User: The target is an MGMT family protein from Candidatus Saccharibacteria.

Target sequence: MVNNGNLQQAVYKLMSILPAEKVTTYGDLAVMAGSPGAARIVGGIAHSGPEELPWHRLVNVQGGLAIGYPGGQDAQRQLLAHDGIDCDNQYRVCDFATRRWRPKL

Starting binder: QDKEVKKAIKQIEKYLYELDGEYNQFVEESSSLSSSVREAAKEFYDEAERKAKEFEDILKKNPDADPKTLRELRRLLRKMEDLLRKFRRAR

Folding the sequences together gives this model.
């Protein structure tokens, strides 16, 4: 099995190419990084990841904002709004299916 | 004192990320499960969101590292540990 270092590098790369108007999920990153089922590990990678990567655009499978985001979900919502990504009053990305990054294989 | 508040904040943030990750992985692993099971897990996640909001309220109301803030953070931390245990047990 690929160790966490290889997963981390793949996740960093994927986040670096995530389009500005799109979001991705912990599970989608895990699958794209070659480790399906590793969504929890991806969450840990995001928690301690480089600040310059767009971690505010990482959401759960329902489009929900990270409950542990630094400054809270309001802070994440504000960053998403700066990118033109609206969220509802329940902290879910509006038009999530459209916003969800679906890169081609 | 200040270090203890900072430590409690980091522990709460860690547990919130763990709760978020546990729910996301559960939902993805359970895609074939009934909607009623997923709805029960959502109630658990909603409780976690309420605790995260309480955390942010504590920080906004009590920006200083005083003993009241530390007591509130430690109480919240215990509740979050219990919540994480309950969720893991329900899986």
């Amino acid at each position: 099995m690929v160790n966490n270092g290889n997963l981390q590098q793949a996740v960093y790369k994927l986040m670096s190419i995530l389009p500005a108007e799109k979001v991705t999920t912990y599970g989608d990153l895990a699958v794209m990084a070659g480790s399906p089922g590793a969504a929890r590990i991806v969450g840990g990678i995001a928690h301690s990841g480089p600040e310059e990567l767009p971690w505010h655009r990482l959401v759960n499978v329902q489009g929900g904002l990270a409950i542990g985001y630094p400054g809270g979900q309001d802070a994440q919502r504000q960053l998403l709004a700066h990118d033109g990504i609206d969220c509802d009053n329940q902290y879910r990305v509006c038009d999530f299916a459209t916003r969800r990054w679906r890169p081609k294989l | 004192q200040d270090k203890e508040v900072k430590k409690a904040i980091k522990q709460i943030e860690k547990y919130l990320y763990e709760l978020d990750g546990e729910y996301n992985q559960f939902v993805e692993e359970s895609s074939s499960l009934s909607s009623s099971v997923r709805e029960a897990a959502k109630e658990f996640y909603d409780e976690a969101e309420r605790k995260a909001k309480e955390f942010e309220d504590i920080l906004k109301k009590n920006p200083d590292a005083d003993p009241k803030t530390l007591r509130e953070l430690r109480r919240l931390l215990r509740k979050m540990e219990d919540l994480l245990r309950k969720f893991r047990r329900a899986r």

Advisor: All structures and binding outcomes here are computed predictions, not measurements.

User: Does D20E improve binding to the target?

Advisor: Yes, predicted binding improves greatly. In the binder's first helix, Asp20 hydrogen-bonds to target Tyr26. Glu20, one carbon longer, rests against that ring and bonds to target Asn60, so reach probably matters. The pose shifts, bringing binder Tyr17 against target Tyr26, Ala66 and Tyr69. This mutant becomes the reference.

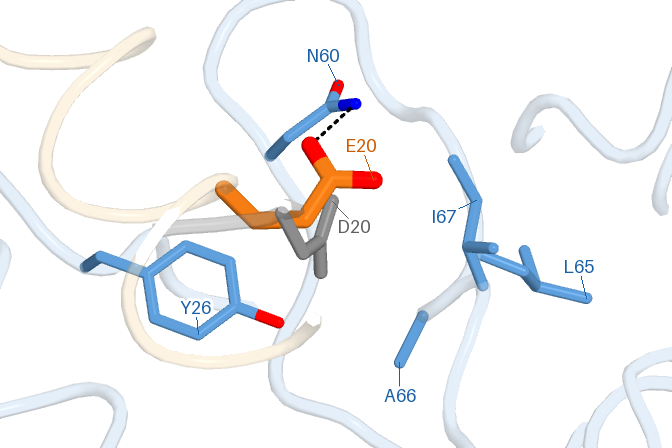
D20E near target Tyr26, Asn60 and Ile67, with the old side chain gray, the new one orange and target residues blue. Each close-up shows one of several predicted models, with close polar atoms joined by dashes; the text goes by what most predictions agree on, which may be fewer bonds.

User: Assess whether K10R/Y45H damages binding.

Advisor: It does; predicted binding suffers badly. Binder Lys10 only grazes target His47, and Tyr45, in the second helix, has no steady partner. The mutant cannot be placed reliably, and those sparse contacts don't explain why. Both changes are dropped.

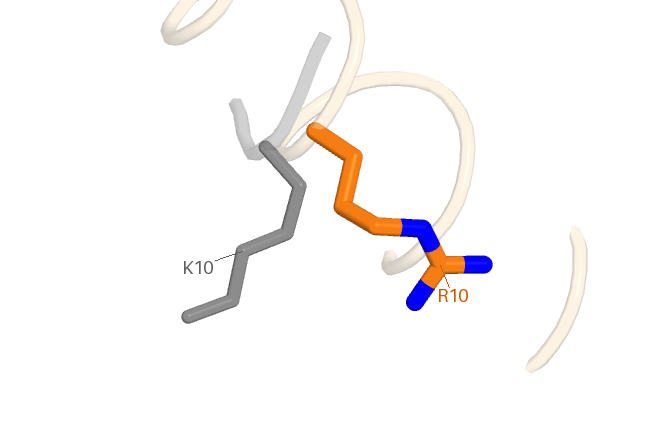
K10R, with no target residue close enough to draw.

User: Does K10R/K14G favour or disfavour binding?

Advisor: It strongly disfavours predicted binding, leaving no dependable pose. Binder Lys14 lies against target Gly44 and His47. Glycine removes that side chain and may weaken the helix, but the two changes can't be separated here. The reference stays.

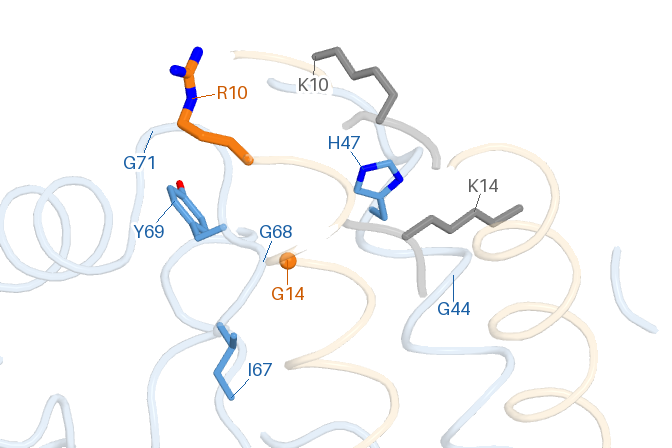
K10R/K14G laid onto the reference pose, near target Gly44, His47 and Gly68.

User: Would L16A tighten or loosen the grip?

Advisor: Loosen it greatly, by prediction, so it is not kept. Binder Leu16 covers target Ile67 and Gly68, and with alanine no reliable pose emerges. This reference may depend on that hydrophobic contact.

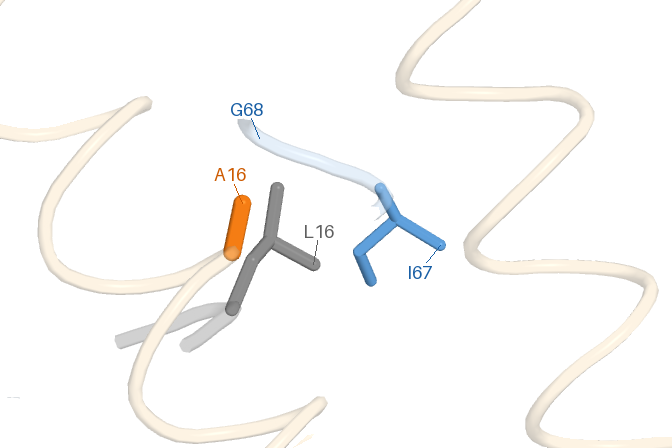
L16A beside target Ile67 and Gly68.

User: Does K14G alone improve binding?

Advisor: No, predicted binding is much worse. Gly14 loses target Gly44 and scarcely reaches His47. The binder shifts, parting its Glu13 from His47 and its Tyr17 from target Tyr26. Lys14 seems to steady this reference, and it stays.

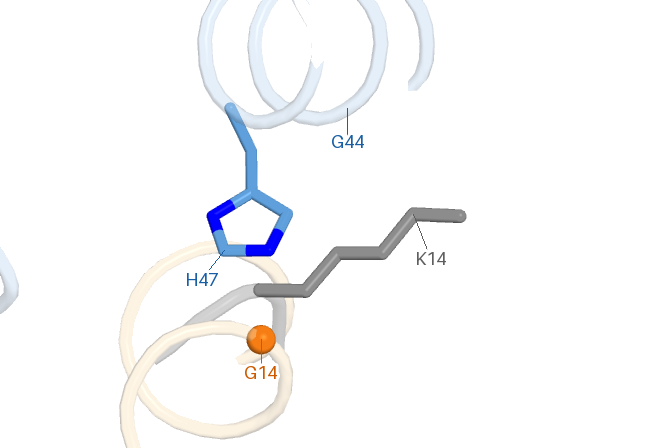
K14G beside target Gly44 and His47.

User: Assess whether F44E damages binding.

Advisor: It does, severely, in the prediction. Phe44, in the binder's second helix, leans on target Arg40. Glutamate could in principle pair with arginine, yet no trustworthy pose results. The ring may be needed against Arg40 or within the binder's fold, so it is retained.

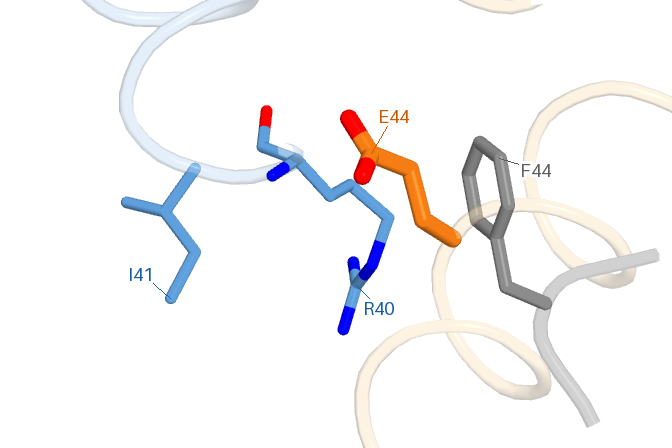
F44E laid onto the reference pose, near target Arg40 and Ile41.

User: Comment on whether E13R/N24D favours or disfavours binding.

Advisor: It favours predicted binding and becomes the reference. Binder Glu13 hydrogen-bonds to target His47, whereas Arg13 bonds to the backbone of target Gly68 and Tyr69 and touches Pro70. Binder Asn24 bonds to the backbone of target Gly27, and Asp24 adds those of Tyr26 and Val61. Arginine suits backbone carbonyls and aspartate suits backbone NH groups, so either change could be responsible.

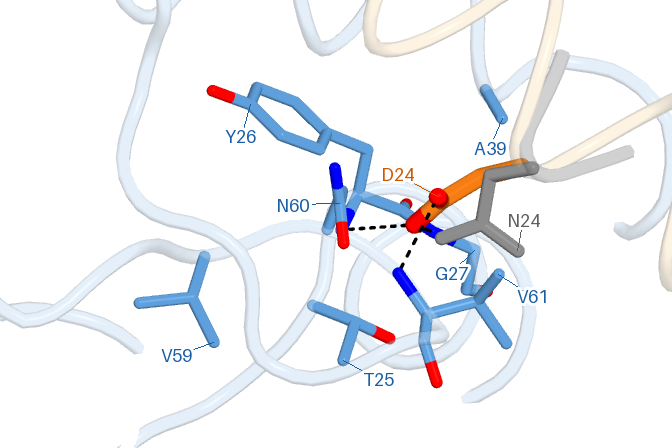
N24D among target Tyr26, Gly27, Asn60 and Val61.

User: Would K10R alone tighten or loosen the grip?

Advisor: Neither, the prediction suggests. Binder Lys10 now makes a backbone hydrogen bond with target His47, which Arg10 only brushes. That bond appears dispensable. The reference is unchanged.

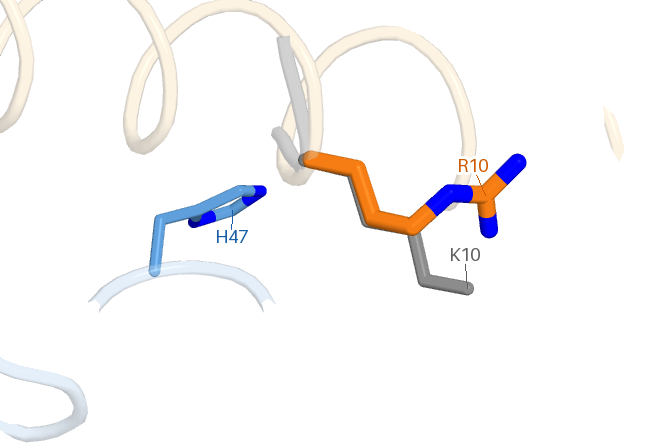
K10R beside target His47.

User: Does A40D improve binding?

Advisor: No, it is predicted to be roughly neutral and is not adopted. Neither alanine nor aspartate at this second-helix position holds a target contact, so the charge probably has nothing to engage.

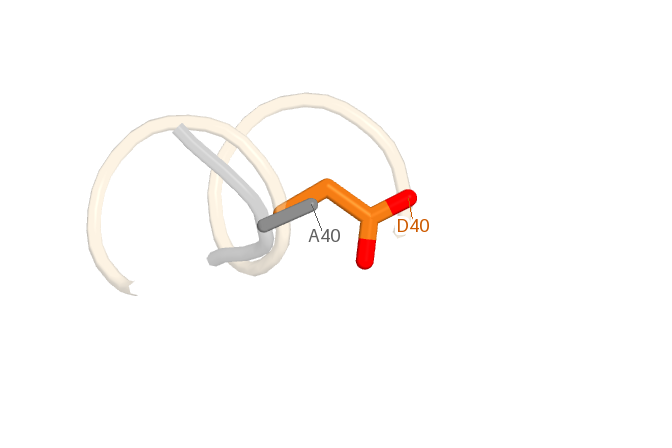
A40D, with no target residue within drawing range.

User: Assess whether E20D damages binding.

Advisor: It does; predicted binding suffers. Binder Asp20 keeps the hydrogen bond Glu20 makes to the backbone of target Ile67, but loses the one to Asn60. Binder Tyr45 also loses its bond to Asn60. Aspartate again looks too short, so Glu20 stays.

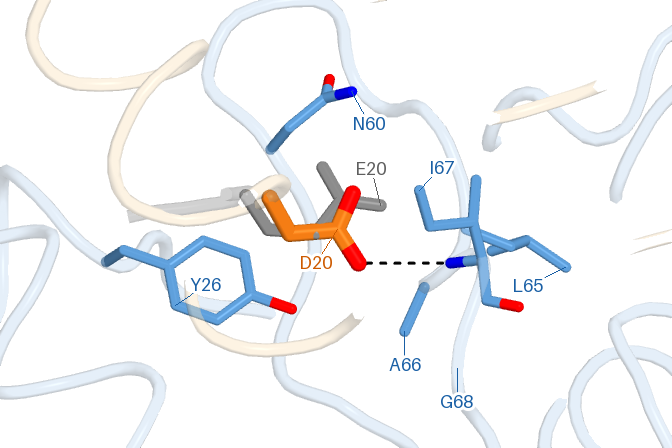
E20D among target Tyr26, Asn60 and Ile67.

User: Does E20D/Q25K favour or disfavour binding?

Advisor: It disfavours predicted binding. Binder Asp20 again misses target Asn60. Binder Gln25 hydrogen-bonds to the backbone of target Gly37 and Ala39, while Lys25 finds no lasting partner. E20D is already harmful alone, so any cost of Q25K is unclear. Neither is kept.

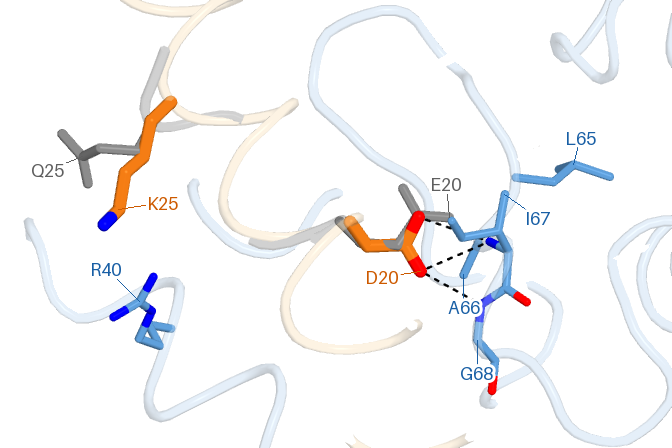
E20D/Q25K near target Arg40, Ala66 and Ile67, with the old binder laid onto the new pose.

User: Would E20V tighten or loosen the grip?

Advisor: Loosen it sharply, by prediction. Binder Val20 still touches target Tyr26 and Ile67, but its side chain can bond to neither Asn60 nor the Ile67 backbone. Nonpolar contact apparently cannot replace those bonds, and the reference stands.

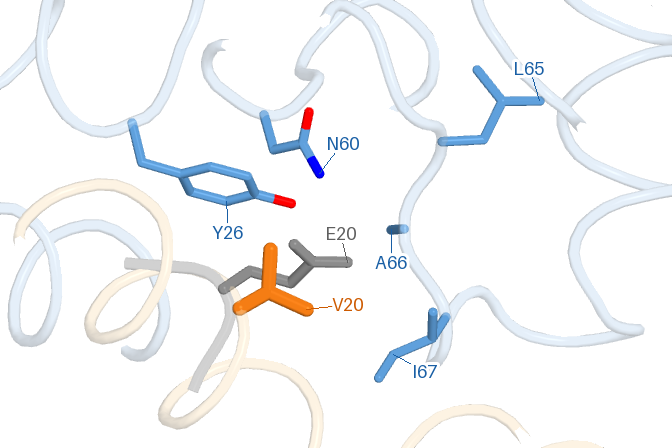
E20V among target Tyr26, Asn60 and Ile67.

User: Does L16A improve binding on the present reference?

Advisor: Yes, predicted binding improves, and this becomes the reference. Binder Ala16 gives up target Gly68 but keeps Ile67, while binder Tyr17 gains target Tyr69 and binder Tyr23 hydrogen-bonds to target Gln62. This same change was very damaging earlier. Perhaps, with Arg13 and Asp24 anchoring the helix, a smaller side chain lets it settle better.

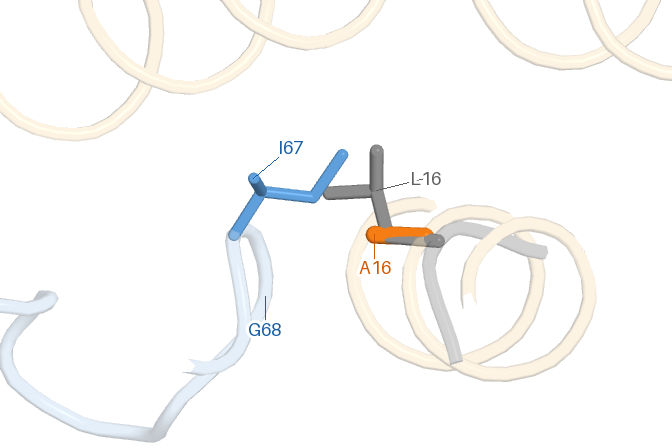
L16A next to target Ile67 and Gly68.

User: Assess whether K14G damages binding now.

Advisor: It doesn't; predicted binding is stable. Binder Gly14 hardly meets target His47, which Lys14 lies against, and binder Arg13 loses its bonds to the target backbone. The remaining anchors may now suffice, unlike before. With no gain, Lys14 stays.

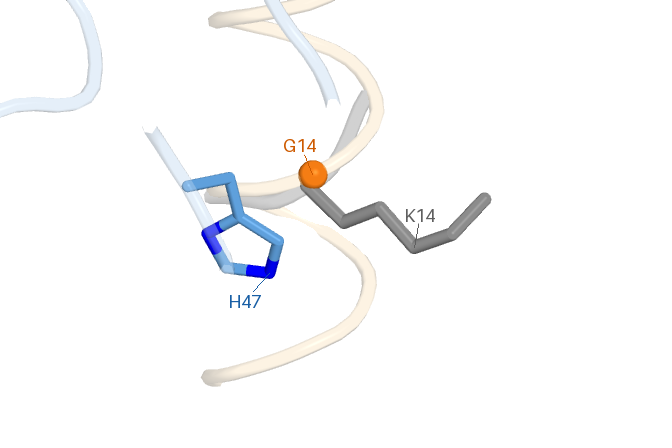
K14G next to target His47.

User: Comment on whether V27I/E56D favours or disfavours binding.

Advisor: It disfavours predicted binding, and both are dropped. Binder Ile27 touches target Val61 just as Val27 does. In the second helix, Asp56 nearly loses the contact Glu56 has with target Gly72. Binder Glu28 also nears target Asp28, a like charge. Either change could be at fault.

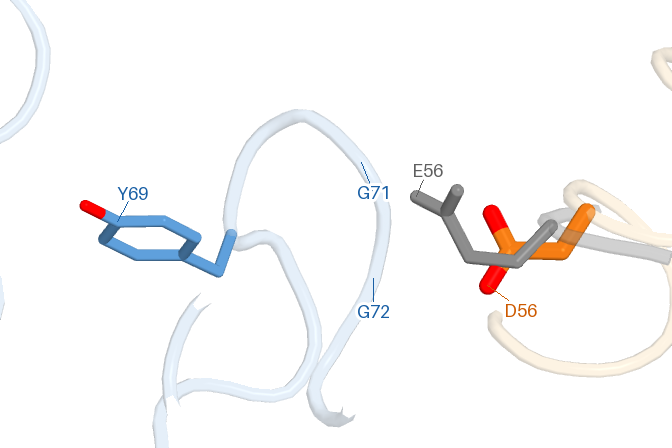
E56D near target Tyr69, Gly71 and Gly72.

User: Would D24E/E56D tighten or loosen the grip?

Advisor: Loosen it greatly, by prediction. Binder Glu24 keeps the bond to the backbone of target Gly27 and adds one to Thr25, but loses those Asp24 makes to Tyr26 and Val61. Binder Asp56 again only skims target Gly72. The larger drop hints that glutamate is too long at 24, though D24E is not tested alone. The reference holds.

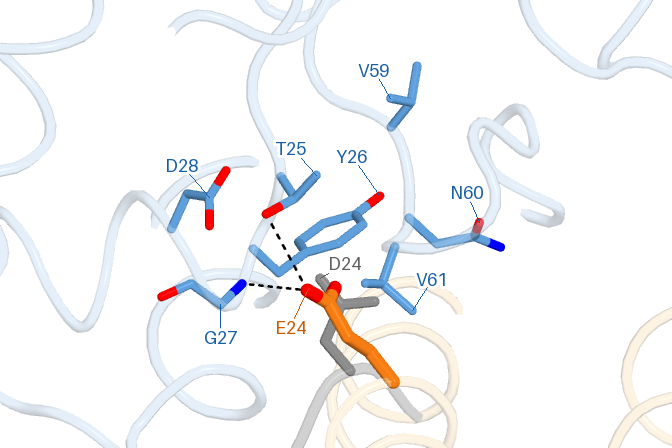
D24E among target Thr25, Tyr26, Gly27 and Val61.

User: Does E28S improve binding?

Advisor: No, predicted binding is worse, so Glu28 stays. This binder residue just brushes target Pro36, and Ser28 has no steady contact. The contacts don't explain the loss, though serine's weaker helix preference might.

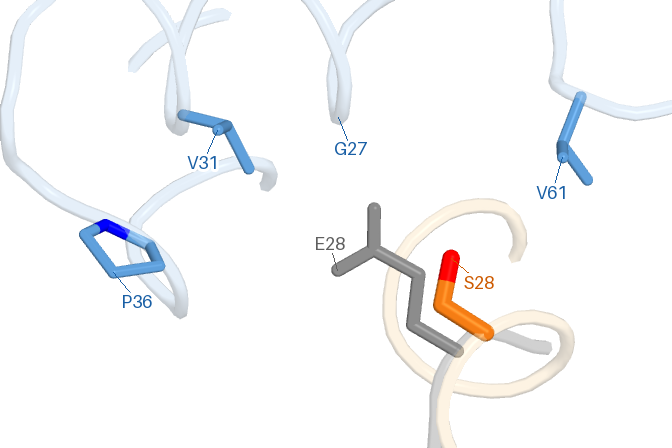
E28S near target Gly27, Val31, Pro36 and Val61.

User: Which design is best overall?

Advisor: The one carrying E13R/L16A/D20E/N24D, which is predicted to bind far better than the start, with a confidently modelled interface.

Final binder: QDKEVKKAIKQIRKYAYELEGEYDQFVEESSSLSSSVREAAKEFYDEAERKAKEFEDILKKNPDADPKTLRELRRLLRKMEDLLRKFRRAR

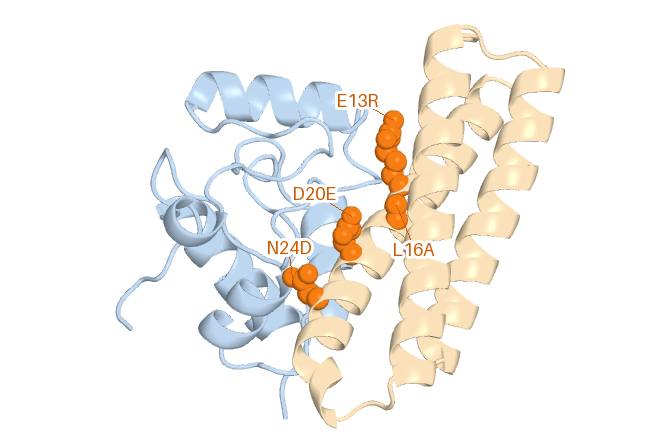
The final complex, with the target pale blue, the binder pale orange and side chains that differ from the start as orange spheres.

User: What does this target want from a binder?

Advisor: The predictions favour a first helix that places hydrogen-bonding groups at the right reach. The clearest case is glutamate at binder position 20, meeting target Asn60 and the Ile67 backbone. Aspartate at 24 engages the backbone of target Tyr26, Gly27 and Val61, and arginine at 13 that of Gly68 and Tyr69, though their benefit is shown only jointly. With those present, small alanine is preferred at 16.

Binder Tyr17 fills the space among target Tyr26, His47 and Tyr69, and binder Glu22 forms a salt bridge with target Arg40, but neither is varied.

The predictions argue against aspartate or valine at binder position 20, glutamate at 44, serine at 28 and, less certainly, glutamate at 24 or aspartate at 56. They also warn against trimming Lys14 or Leu16 before the rest of the helix is well anchored.